A phenylalanine on a target helix, with a lysine one turn before it and a glutamate one turn after, gave this site its character: an oily ring flanked by opposite charges. It belonged to an SRPBCC family protein from Rhodobacterales, and facing it was a 63-residue minibinder.

Here was the target: MPRVFYSAILKAPSDRIWQVLRDFGGLHRWLPGVVQCAVEDGCRGDQVGAVRQLVVRDGGAFREQLVALSDYDLTLAYTILEAPFALTDHLAELRVIPVTEGGGSFVGWSAEFNCPTTSHDKTSRFMVDEVFRPGLTALERGLTT

And here was the starting binder: EEMTAEELAEYAEDMAEEDVEENGGDDDDLTLLLYFAMIILARYLARGGDSEDFKDALEDFLD

The two are predicted to dock like this:
């Protein structure tokens, strides 16, 4: 079962970063390539069990469920329920830790998943290179301009 | 000289099919690689690069 992790220190206060991340239905406002995102059934975007439906530019639709959120730990976890390709046993986590020296914040983004065996490496590289790294870069840019 | 978006998509399909065959993958592998290739193409076209830049990026991804 592949597992990926990407992290960066963002030049933004942890509480500002967390307010963006904890809004589960707001993914399109910070993650590049997401053109539409909404929480289904009128659920709140910080409610465990909430499902977000999102559309990726030229990449179809996903459904994802919030499975854990802690405002105390600045951590959330979610799973992909539906994707336009074979992906199972997916669990991702975003975590924010303030870095007291320098005034920045550590942000870590991890996922574990299963997919066709010959695609494990390419899927892992895609998540880091096309989702996690550009996502944290854009998140910082939106908070520091 | 520049390839159209349709020609680049066809190139990407051919490269993904070749990769799956070389690595012994199945239809699920192909679906997944085609998805990644199309996302890479879409982002490449949004940035305004030329077709050789996309071919290089795709070949690096499939490496």
């Amino acid at each position: 079962m592949p597992r990926v992790f990407y992290s960066a220190i963002l030049k933004a206060p942890s509480d500002r970063i967390w307010q963006v991340l904890r809004d589960f239905g707001g993914l399109h406002r910070w993650l590049p390539g997401v053109v539409q995102c909404a929480v289904e059934d009128g659920c709140r975007g910080d409610q465990v069990g909430a499902v977000r439906q999102l559309v990726v530019r030229d990449g179809g639709a996903f459904r994802e469920q919030l499975v854990a959120l802690s405002d105390y730990d600045l951590t959330l976890a979610y799973t992909i329920l539906e994707a336009p390709f074979a992906l199972t046993d997916h669990l991702a986590e975003l975590r924010v830790i303030p870095v007291t020296e320098g005034g920045g914040s550590f942000v870590g983004w991890s996922a574990e998943f299963n997919c066709p065996t010959t695609s494990h490496d390419k899927t892992s590289r895609f998540m880091v290179d096309e989702v996690f790294r550009p996502g944290l870069t854009a998140l910082e840019r939106g908070l520091t301009t | 000289e520049e390839m159209t978006a349709e020609e680049l998509a066809e190139y990407a399909e051919d490269m993904a099919e070749e990769d799956v065959e070389e690595n012994g993958g199945d239809d699920d592998d192909l679906t997944l690689l085609l998805y990644f290739a199309m996302i890479i193409l879409a982002r490449y076209l949004a940035r305004g690069g030329d077709s050789e830049d996309f071919k290089d990026a795709l070949e690096d991804f499939l490496d």

Every verdict on binding came from a predicted interface, so structures and outcomes alike were computed, not measured.

That phenylalanine was F126, between K122 and E130. The binder's second helix lay against it and reached across to target loops bearing D58, F62 and F85, while the first and third helices approached the target's K122. Each round began from the running best, and its swaps were kept only if they improved on it.

## Round 1: N23T and D29Q

For the binder carrying N23T and D29Q, predicted association was disfavored relative to the start. N23, in the first helix, had only grazed the target, whereas D29, in the second, had hydrogen-bonded to target T118 and S119. The variant could not be placed reliably. Perhaps glutamine was too long for those hydroxyls, but either swap could have been responsible.

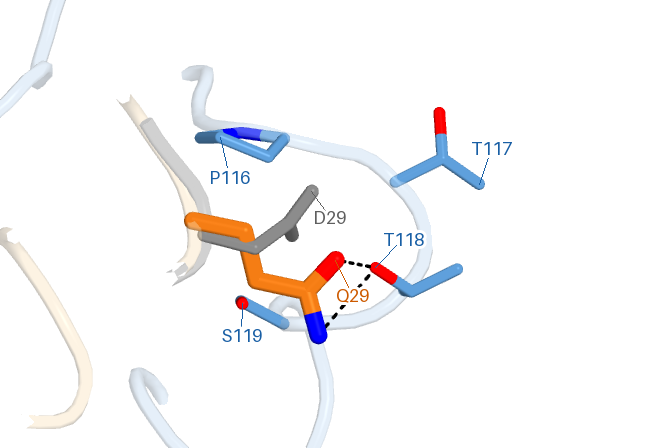
D29Q beside target P116, T118 and S119, with the old side chain gray, the new one orange and target residues blue. Here and below, any dashes link polar atoms that lie close in one sampled model; a bond that most other predictions lack is treated as absent in the text.

## Round 2: F36H and I40F

With F36H and I40F, the binder was predicted to bind far less tightly. Midway along the second helix, F36 had rested against target T123 and F126, while I40 had brushed F126 and E130. No dependable pose emerged, so we could only suspect that histidine was too polar for that patch, or the added ring too bulky.

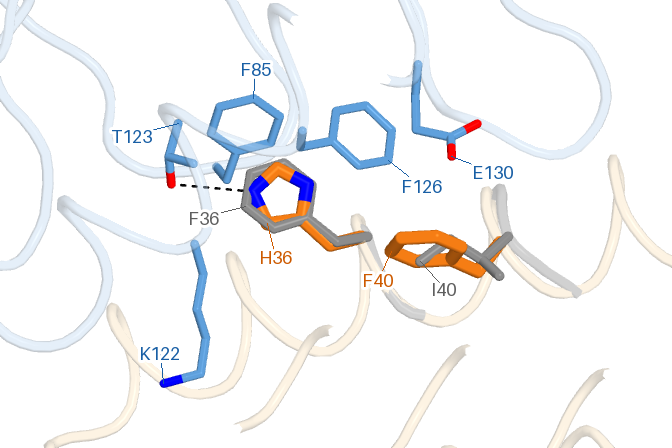
F36H and I40F near target F85, T123, F126 and E130.

## Round 3: F36Y and L62M

The binder was altered by F36Y and L62M, and its modelled grip loosened. The tyrosine added a hydrogen bond to target T123, and M62, in the third helix, added a backbone bond to target K122. However, binder L32 lost its packing against target C115 and S119. The new bonds may have come at the expense of the neighboring fit.

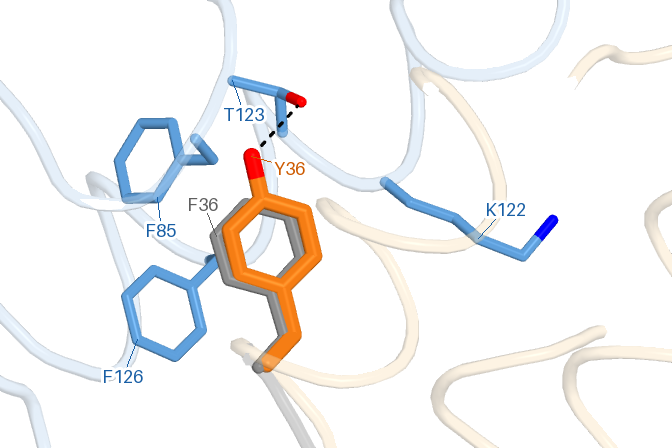
F36Y among target F85, K122, T123 and F126.

## Round 4: D19E and L32V

For the binder carrying D19E and L32V, computed association was less favorable. E19 preserved the first helix's salt bridge to target K122, while V32 traded target C115 for A86 and P116. Other contacts shifted too, and hydrogen bonds to target S119 and E130 disappeared. The shorter valine may have reseated the second helix.

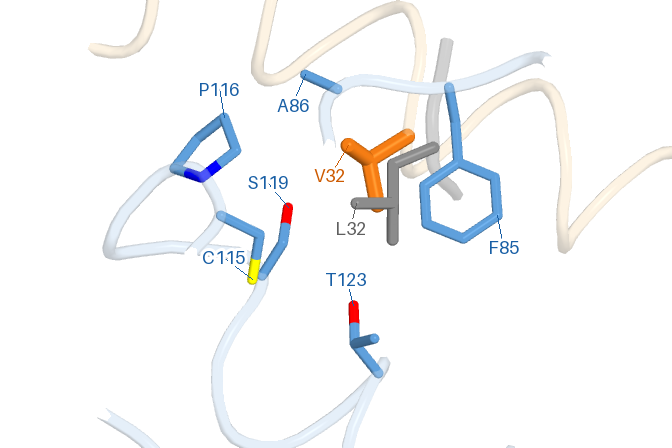
L32V near target F85, A86, C115 and P116.

## Round 5: Y35F

With Y35F alone, the binder was expected to bind less tightly. The ring still lay against target G59, F62, P84 and F85, but without its hydroxyl it could not hydrogen-bond to the G59 backbone. In this background, apparently nothing made up for that loss.

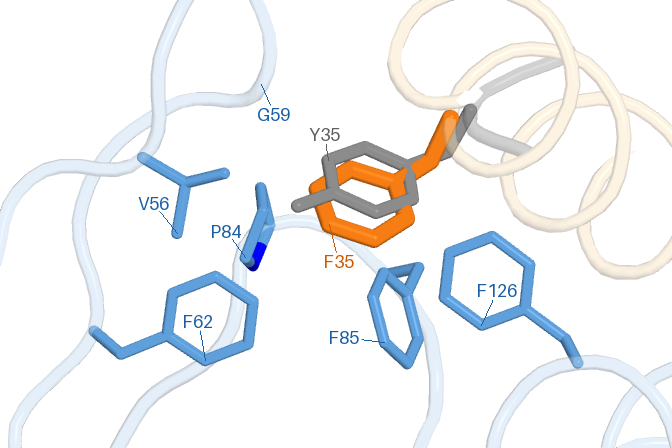
Y35F beside target G59, F62, P84 and F85.

## Round 6: I39M and L58V

The swaps I39M and L58V loosened the predicted grip. Methionine kept the contact with target F126 and reached V56, though binder L32 lost target C115. Position 58, in the third helix, had no lasting target contact before or after. Valine there might have weakened the binder's own packing, but the two effects were not separated.

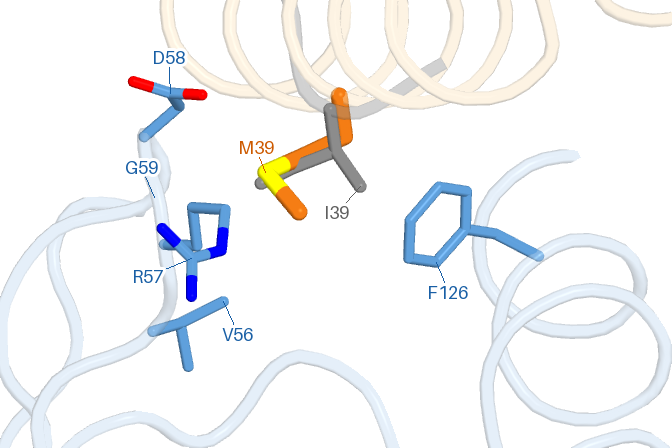
I39M near target V56, D58 and F126.

## Round 7: R43N and F61Y

For the binder carrying R43N and F61Y, predicted association was favored over the running best, which until then had been the starting design. N43 gave up arginine's salt bridge to target E130 but still hydrogen-bonded to that residue. In the third helix, Y61 kept the packing against target K122 and F126 and added a hydrogen bond to the K122 backbone. Binder I40 also settled onto target F126 and E130, suggesting a closer fit. Both swaps were carried forward.

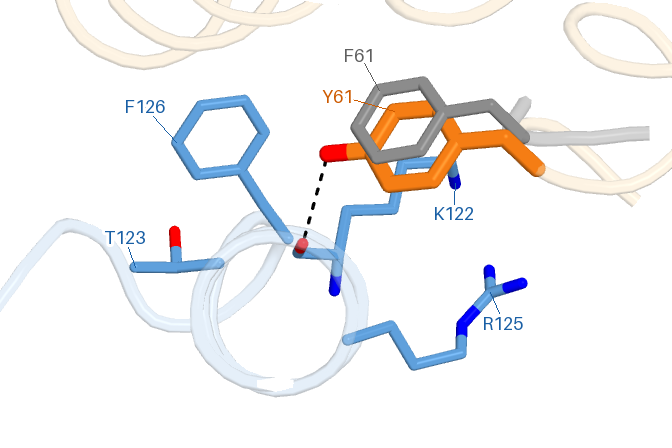
F61Y beside target K122, R125 and F126.

## Round 8: Y35F and M38R

With Y35F and M38R, the binder was modelled as binding more tightly, and both swaps stayed. F35 again gave up the bond to target G59, but this time it gained V56 alongside F62, P84 and F85, a nonpolar setting suited to a plain ring. R38 just brushed target D58, where methionine had made no steady contact, so charge attraction may have helped. The reversal from round 5 could have reflected R38, the swaps from round 7, or both.

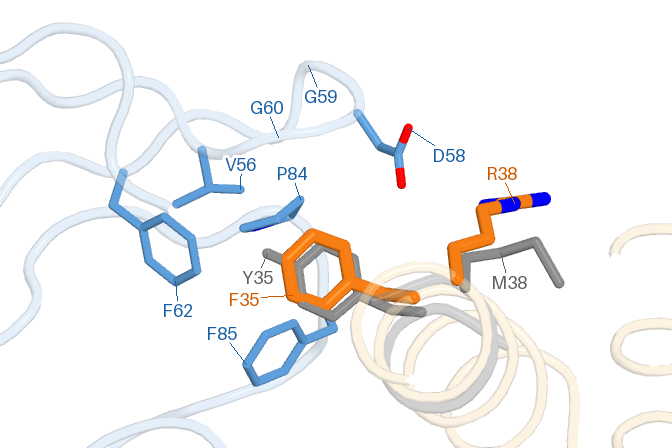
Y35F and M38R near target V56, D58, F62 and F85.

## Round 9: D28G and D63N

The binder was altered by D28G and D63N, and its computed grip weakened. D28 had leaned on target A86, whereas glycine only grazed P116. At the binder's tail, N63 lost a faint touch on target R125. Glycine may have frayed the second helix, or the lost negative charges may have mattered.

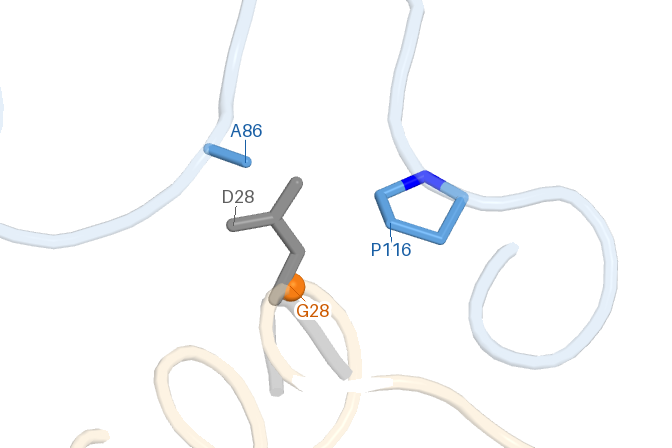
D28G near target A86 and P116.

## Round 10: D28N and Y61K

For the binder carrying D28N and Y61K, predicted association was strongly disfavored. Position 28 moved from target A86 to P116. K61 formed salt bridges with target D129 and E130 but surrendered tyrosine's packing and hydrogen bond at K122, and binder D29, L32 and L33 each lost packing too. The new charge pairs seemed a poor exchange for the ring, though N28 may have shared the blame.

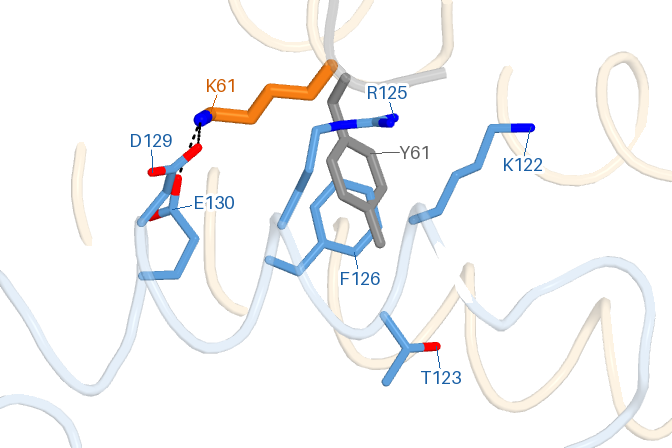
Y61K among target K122, F126, D129 and E130.

## Round 11: D29N and A42V

With D29N and A42V, the binder was predicted to bind about as tightly, so neither was kept. N29 retained the hydrogen bonds to target T118 and S119, suggesting that they needed no negative charge. V42 added target D58 to its contact with R57, while binder N43 lost a hydrogen bond to that arginine. Gains and losses may have cancelled.

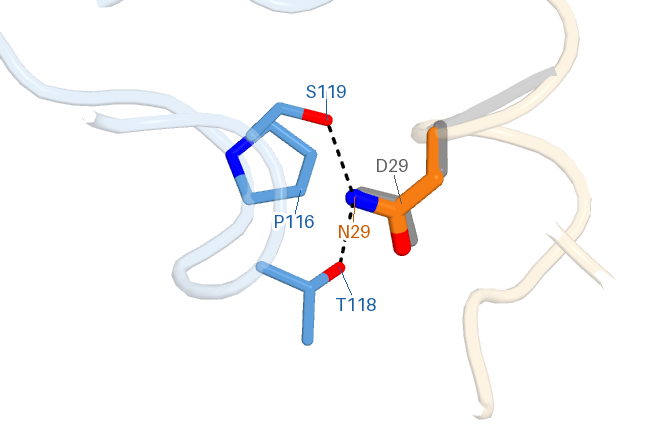
D29N beside target P116, T118 and S119.

## Round 12: A42F

The swap A42F left the modelled grip much as it was, and the running best stood. Phenylalanine lay against target R57 just as alanine had. The extra bulk found no new partner, which suggested room to spare at this end of the second helix.

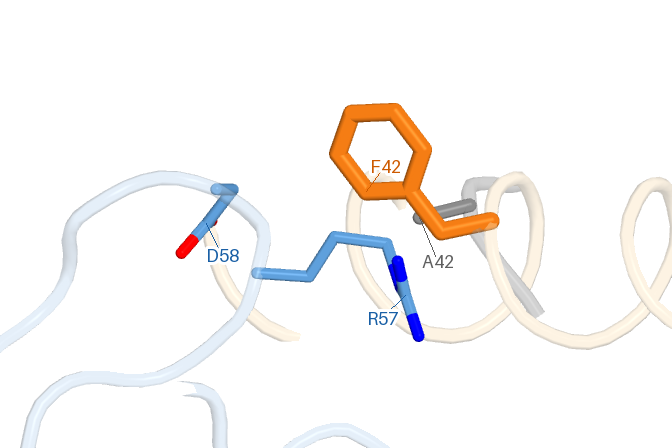
A42F beside target R57 and D58.

## Round 13: I40R

For the binder carrying I40R, computed association was disfavored. Arginine made salt bridges with target D129 and E130 but abandoned isoleucine's contact with F126. As a lone swap, it suggested that covering the target's ring was worth more here than pairing with the nearby acids.

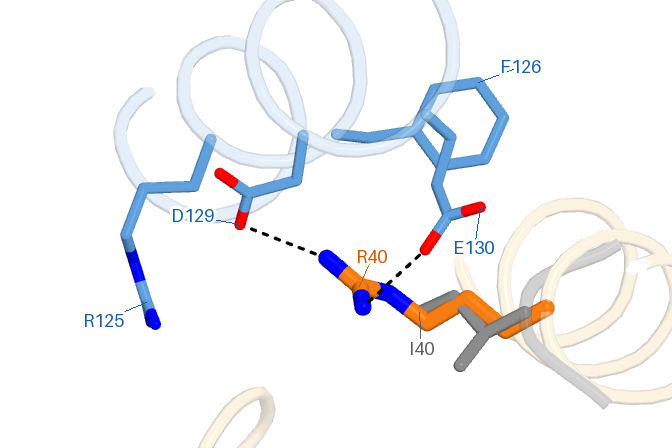
I40R near target F126, D129 and E130.

## Round 14: I39M

With I39M alone, the binder was predicted to bind more tightly, and it became the running best. Isoleucine had touched only target F126, while the longer, flexible methionine also reached V56 and D58, linking the target's helix and loop. Binder A46 came to rest on target R57 as well. The setback in round 6 may therefore have come from L58V or from the earlier background.

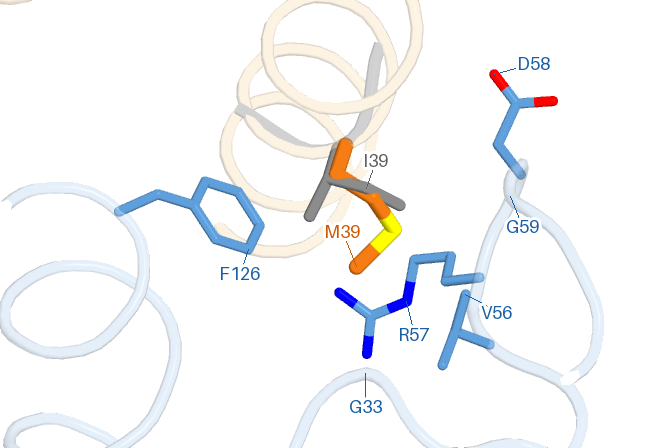
I39M among target V56, R57, D58 and F126.

## Round 15: N43R

The binder was altered by N43R, restoring the starting residue, and its predicted grip loosened sharply. Asparagine had hydrogen-bonded to both target R57 and E130. Arginine regained the E130 salt bridge but lost R57, whose positive charge may have repelled it. In this background, the small neutral amide seemed much better suited to sitting between opposite charges.

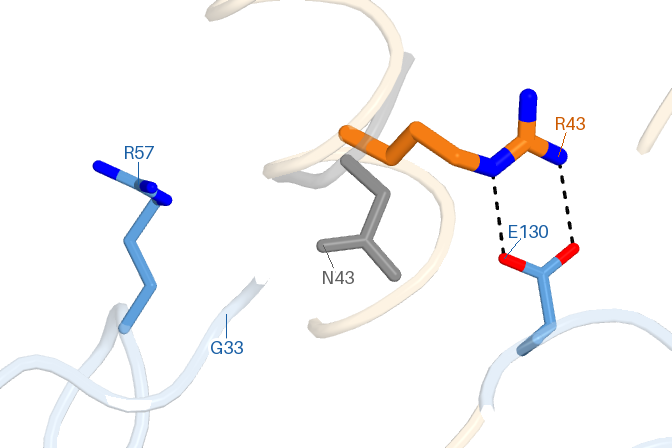
N43R near target G33, R57 and E130.

## Round 16: E1N and F36L

For the binder carrying E1N and F36L, modelled association was far less favorable. Position 1 made no steady target contact in either form. F36 had spanned target F85, T123 and F126, and leucine no longer reached F85. The missing ring was thus the likelier cause, although that swap was never tested alone.

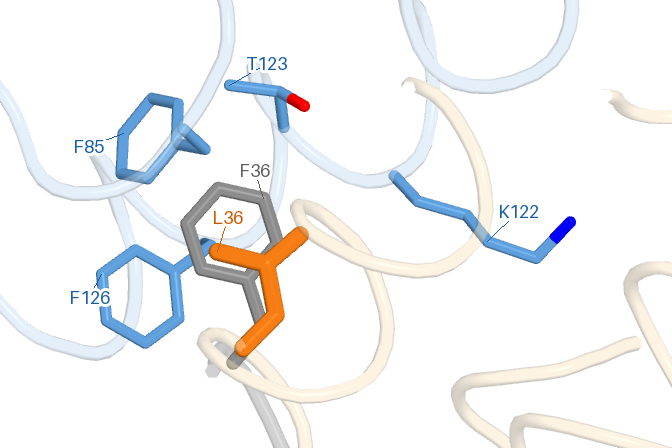
F36L among target F85, T123 and F126.

## Round 17: F36N and N43D

With F36N and N43D, the binder was expected to bind far less tightly. There was no trustworthy pose from which to read new contacts. Still, N36 put a small polar group where a ring had met target F85 and F126, and D43 put an acid where an amide had bonded to target E130. Either could have been costly.

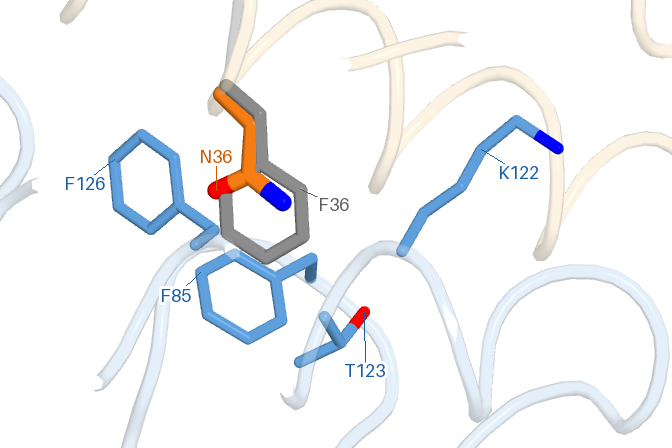
F36N near target F85, T123 and F126.

## What the target wanted

The best design overall came from round 14 and carried Y35F, M38R, I39M, R43N and F61Y. It was predicted to bind far better than the start, with a confidently modelled interface.

Its sequence was: EEMTAEELAEYAEDMAEEDVEENGGDDDDLTLLLFFARMILANYLARGGDSEDFKDALEDYLD

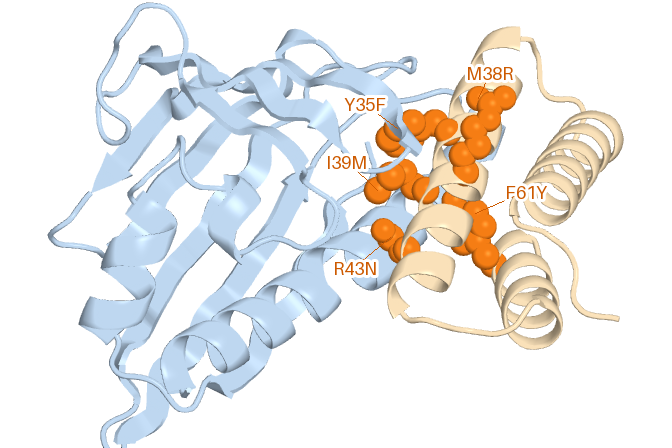
The final complex, with the target pale blue, the binder pale orange and side chains that differ from the start as orange spheres.

The predictions favored a hydrophobic face along the binder's second helix. L32 and F35 met the loops around target F85, F36 spanned F85 and F126, M39 reached from F126 to V56, and I40 helped cover F126. The preference for F35 over tyrosine appeared only in the later background, together with R38.

Around that face, they favored well-placed hydrogen bonds: a short aspartate or asparagine at binder position 29 for target T118 and S119, asparagine at 43 for target R57 and E130, and tyrosine at 61 for the backbone of target K122. Binder position 42 tolerated extra bulk without benefit.

They disfavored every design that replaced binder F36, though each had a second swap, and those that gained salt bridges to target D129 or E130 while giving up packing or hydrogen bonds at binder positions 40, 43 or 61.